# Mutating a minibinder against a STAS/SEC14 domain

The target was a STAS/SEC14 domain-containing protein from Sphingomonadales.

Target sequence: MQAPEQQIHIDRANKLVDVRISGFVTAEDASWLGEDVRAAIRTFGGDVGKHVTLYDMAHLEIAPGETVEIVKAMFVNPHVRPLWARKVAIVTGSALGRLQLQRLRDARSDIALFDDRETARDWLLAP

Starting binder sequence: MKKEPILRILSVSPYKDGKAIRVLILYDKNGEITYFSFRWPIPLGDFSIEEIEELAKKVVKERKQ

A model of the two together, with the target as the first chain:
């Protein structure tokens, strides 16, 4: 079982917030990550909404029974709405099942899903 | 000549079960900002600042290319 680790890289030249999440993440971990991502987005000031966000979750593992709470904590939280990016890409791994991906798309149709990080990044940075 | 990266511990927060802490680190390499966070299975108060700093350095080293 791998400890959860999270990285938020700010690429100001591309107005990109690059989030990478790995290991066994609980809902409590996801709640703290959500707060940190929101703080990182706020550093764009007036450019909030013009930025793009990448969530690389390819190596994320979730304990059984916690998937709903993690999705809620990261993507469905109503406090996220004023901070919505111009584009959001998620690189998926095995942690999110088909039902959870459908719930995400139903709640946030602006989110695109990808199998690999490079394709997701190219999509985010396209005009 | 390159300036050494700046590593600063921004917060240390206990998990609800009291058995672990979450460490949040700011890493600044020539203005390029990365935030790292990780869970460490030690209760709040059972560590020194030096121990957290050494762990933070290892995490950053493993994550940087």

Nothing here was measured experimentally; all structures and effects on binding were computational predictions.

## The target helix around W32

Y15Q+E32K in the binder ranked far worse than the parent sequence, here the starting design. Binder Y15 had lain against target E28, D29 and W32 and hydrogen-bonded to D29, while binder E32 had hydrogen-bonded to target H9. The variant could not be placed reliably, so its contacts were unknown.

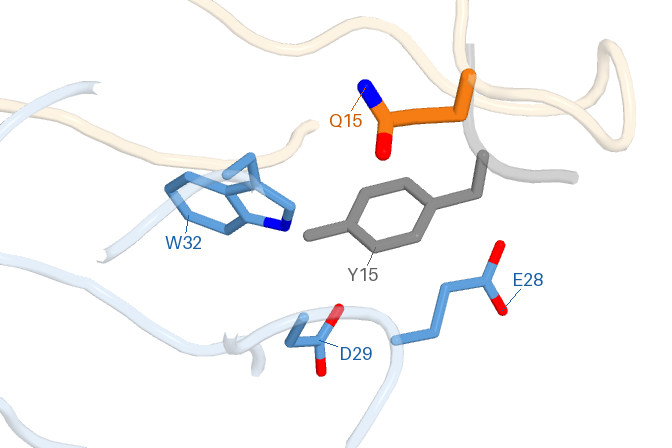
Y15Q near target E28, D29 and W32, with the old side chain gray, the new one orange and target residues blue. In every panel, a dashed line is a polar contact in that particular model; only those that persist from model to model count as bonds in the text.

K16N+R22S was predicted to weaken binding greatly. Binder K16 had touched target E28, and binder R22 had rested on target W32 while forming a salt bridge to D36. No dependable pose emerged, but serine was probably too short to replace either of arginine's interactions.

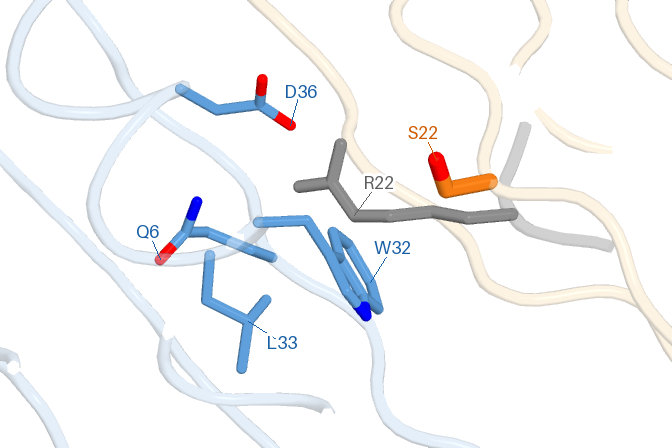
R22S with target Q6, W32, L33 and D36.

With Y15E+L24V, predicted affinity decreased sharply. The binding geometry was uncertain, although glutamate in place of the binder's loop tyrosine could have been repelled by target E28 and D29. Valine also shortened a side chain that had reached target D36.

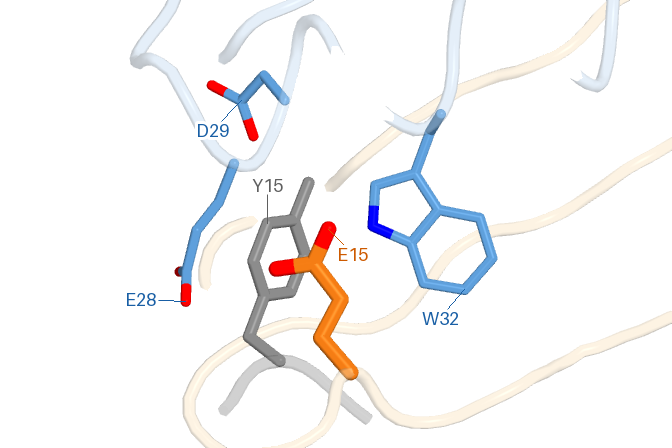
Y15E beside target E28, D29 and W32.

S13T+L24K ranked better and became the parent sequence. Binder T13 lay against target W32, as serine had. Binder K24 kept leucine's contact with target D36 and added a salt bridge, plausibly a better match for a carboxylate. Nearby, binder S37 gained a hydrogen bond to target D36, binder F38 met target E5, and binder R39 formed a backbone hydrogen bond with target P4. Neither mutation was tested alone.

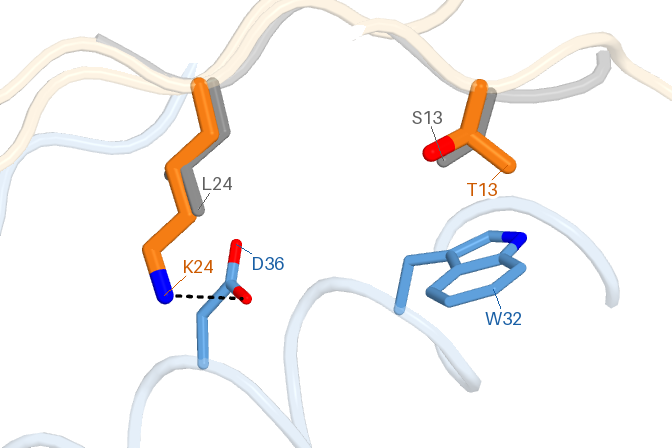
L24K and S13T with target W32 and D36.

## Between the helix and the N-terminal strand

R22M+F36Y was predicted to destabilize the complex markedly. Binder M22 touched target W32 and L33 but could not form the salt bridge to D36. Binder Y36 kept phenylalanine's contact with target Q7, and binder Y35 picked up target I10. The extra nonpolar contact apparently did not repay the lost charge pair.

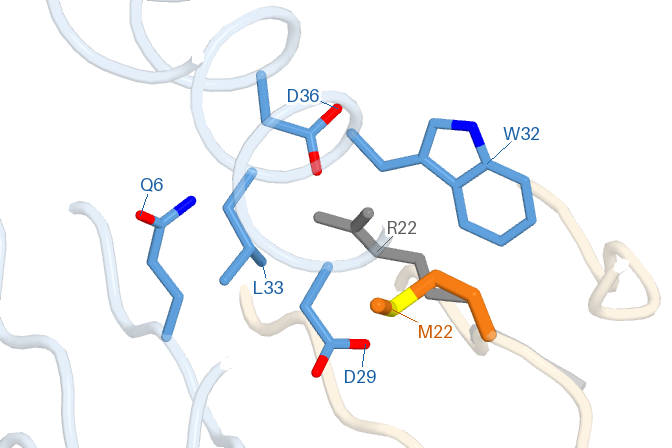
R22M among target Q6, D29, W32, L33 and D36.

R22M+F36D ranked far below the parent sequence. It gave no trustworthy pose. Besides removing the arginine, it replaced the ring against target Q7 with a carboxylate, probably a poor choice for an already acidic target surface.

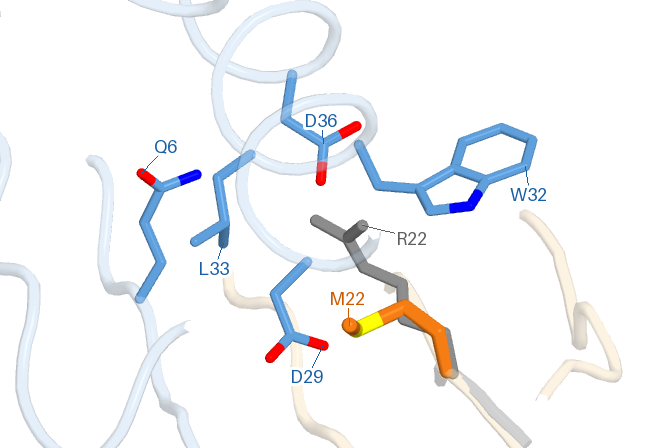
R22M, laid onto the parent sequence's pose, near target W32, L33 and D36.

Y15R+R39P was expected to reduce affinity severely. Binder R39 had formed a salt bridge with target D29 and a backbone bond with P4; proline has neither a charge nor an amide hydrogen. Binder Y15 had also engaged target D29, so both partners changed together, though the new complex was too uncertain to inspect.

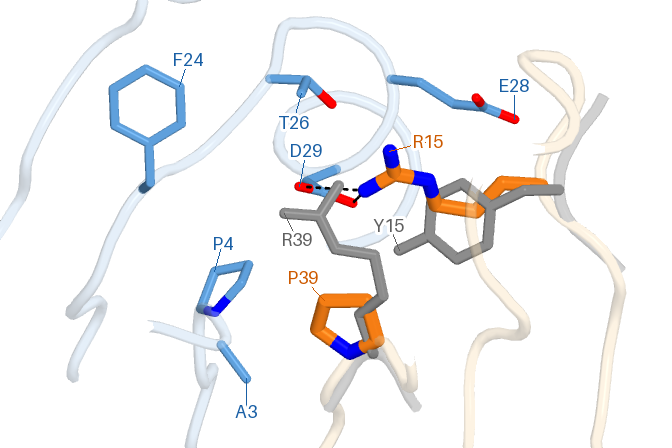
Y15R and R39P with target P4, F24, E28 and D29.

S37H+R63N ranked worse. Binder H37 retained serine's hydrogen bonds and made further contacts along target E5, Q6 and I8, while binder R22 gained links to target Q6 and D29. However, binder N63 touched target P4 instead of pairing with E5, binder F38 left target E5, and binder R39 left target P4. These losses near the target's N-terminus may have outweighed the gains.

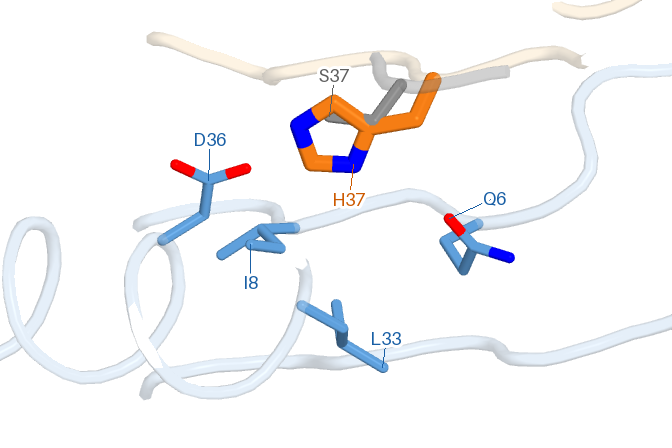
S37H with target Q6, I8, L33 and D36.

## The patch at target I8 and I10

Predicted affinity decreased steeply for R22Q+Y35W. Binder W35 preserved the backbone pairing with target I8 and touched I8, I10 and A40, so the larger ring seemed to fit. Binder Q22 stayed on target W32 without the salt bridge to D36, and the hydrogen bonds from binder S37 to target D36 and binder R39 to target P4 disappeared. These polar losses were the likelier cause.

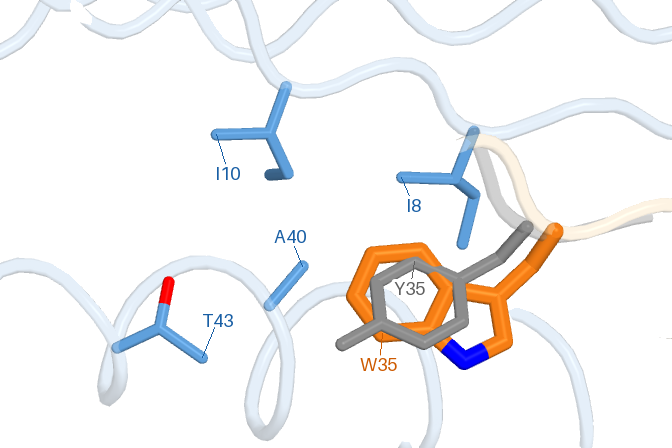
Y35W with target I8, I10, A40 and T43.

I33Y+Y35L was predicted to weaken binding. Both positions kept their backbone bonds to the target strand, but binder L35 touched target I8 and D36 where tyrosine had touched I8 and A40. Target D36 lost its packing with binder K24 and its hydrogen bond with binder S37, and binder E32 approached the like-charged target D11. Poorer surroundings for these acids may explain the decline.

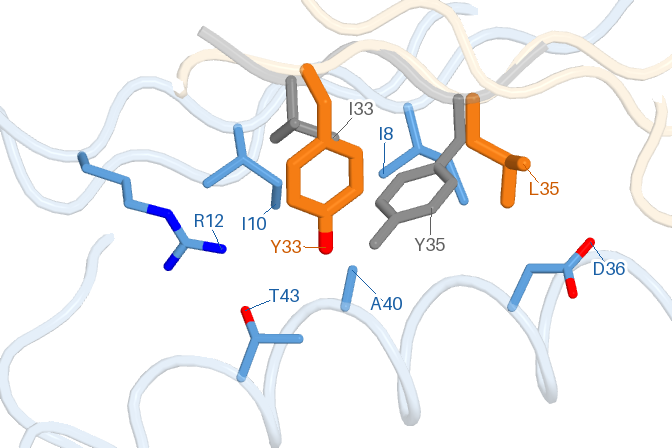
Y35L and I33Y near target I8, I10, D36 and A40.

K24R+Y35E ranked much worse. Binder R24 reproduced lysine's contacts with target D36, whereas binder E35 brought a negative charge close to that aspartate, suggesting repulsion. Despite new contacts with target Q7 and E5, several others vanished, including the backbone bond between binder I33 and target I10.

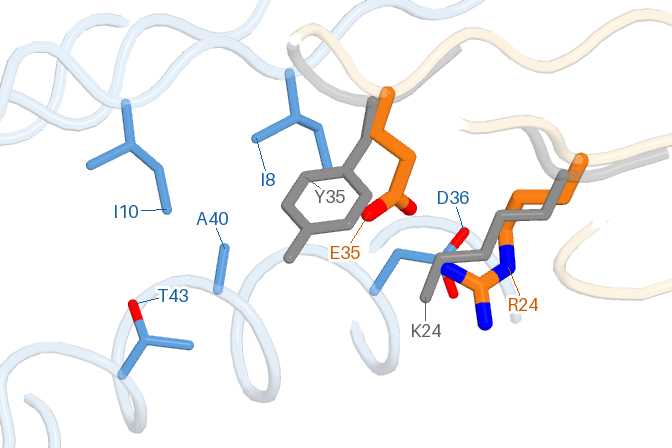
Y35E and K24R with target I8, I10, D36 and A40.

## Along the paired strands and the adjoining helix

R22S+F38W was expected to reduce affinity substantially. Binder W38 still touched target E5, and binder S22 still touched target W32. The only interaction lost was the salt bridge to target D36, which pointed to its importance, although a cost from the bulkier tryptophan could not be excluded.

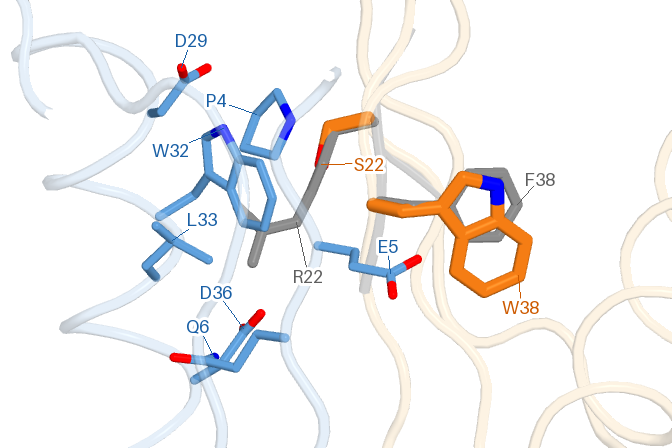
F38W and R22S with target E5, W32 and D36.

R22F+I33W was predicted to destabilize the complex greatly. Without a reliable pose, the reason stayed speculative. Phenylalanine might have suited target W32 but offered no charge for D36, and tryptophan might have crowded the spot where binder I33 had paired with target I10.

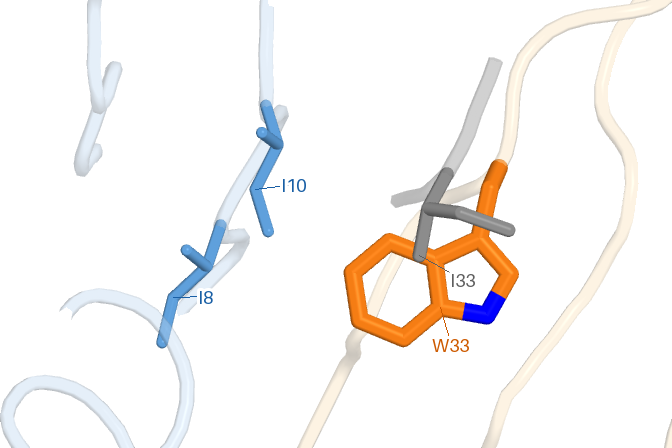
I33W beside target I8 and I10.

For R22N+F36R, the ranking was far worse. Binder R22's salt bridge and binder F36's ring against target Q7 were both given up. The variant found no well-defined position, and an arginine on the neighboring binder strand evidently did not compensate.

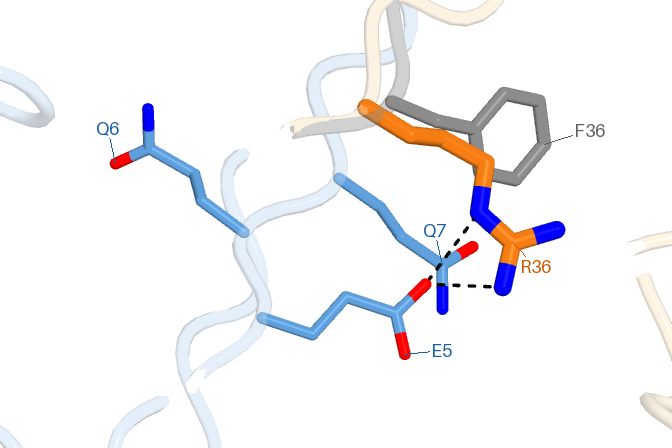
F36R with target E5, Q6 and Q7.

With K2N+S37A, predicted affinity increased, and both mutations were carried forward. Binder position 2 had no persistent target contact before or after. Binder A37 kept the backbone bond to target Q6 and now nestled against that residue, giving up serine's hydrogen bond to target D36. Binder R22 also gained a hydrogen bond to target Q6. A methyl group may have fitted this junction better, but a contribution from K2N remained possible.

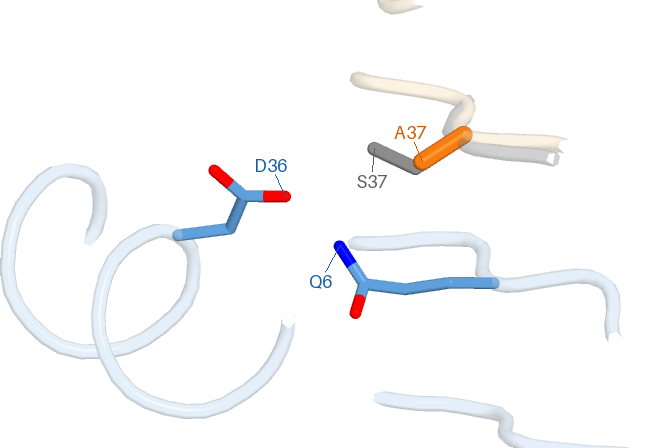
S37A with target Q6 and D36.

K16N+Y35Q ranked far worse than this new parent sequence. Binder N16 only grazed target E28, where lysine had packed and made a backbone hydrogen bond. Binder Q35 hydrogen-bonded to target D36 but no longer covered I8 and I10. Although new hydrogen bonds formed elsewhere, those from binder E32 to target H9 and binder I33 to target I10 were lost, suggesting that the strand pairing had loosened.

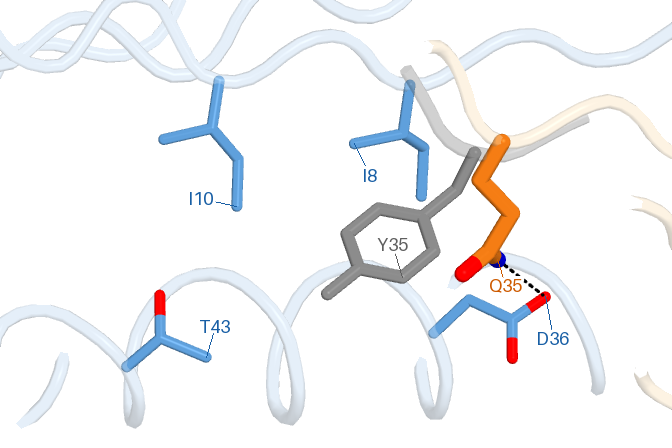
Y35Q with target I8, I10, D36 and T43.

## The whole interface

The best design carried K2N+S13T+L24K+S37A, ranked better than the start, and had a confidently predicted interface.

Final binder sequence: MNKEPILRILSVTPYKDGKAIRVKILYDKNGEITYFAFRWPIPLGDFSIEEIEELAKKVVKERKQ

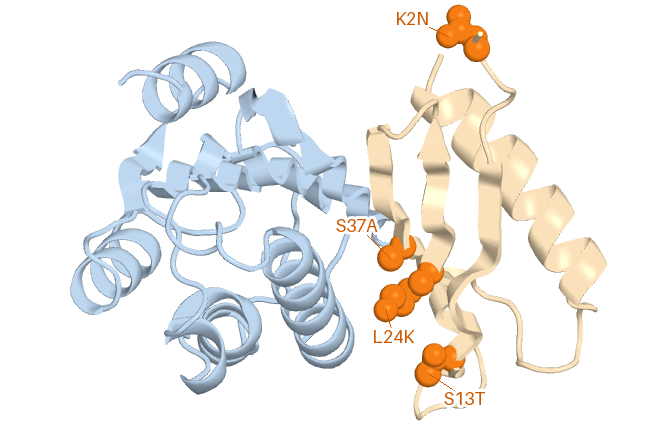
The final complex, with the target pale blue, the binder pale orange and side chains that differ from the start as orange spheres.

The predictions favored a binder strand that paired with the target's N-terminal segment, with the backbone of binder I33, Y35, A37 and R39 bonded to target I10, I8, Q6 and P4, respectively. Along it, the preferred design had tyrosine at 35 covering the target isoleucines, a small side chain at 37, and phenylalanines at 36 and 38. Binder E32 and T34 supplied hydrogen bonds to target H9.

They also favored positive side chains facing the target's acids: binder R22 and K24 at target D36, binder R39 at target D29, and binder R63 at target E5. Arginine at binder position 22 seemed especially apt, because it could lie on target W32 while reaching D36. In the binder loop, the aromatic, hydrogen-bonding Y15 and its neighbor K16 covered target E28 and D29.

Because mutations came in pairs, each positional preference was an inference. Within that limit, the predictions argued against replacing binder R22, Y15 or Y35, adding acids near the target's carboxylates, or trading a salt bridge for extra nonpolar contact.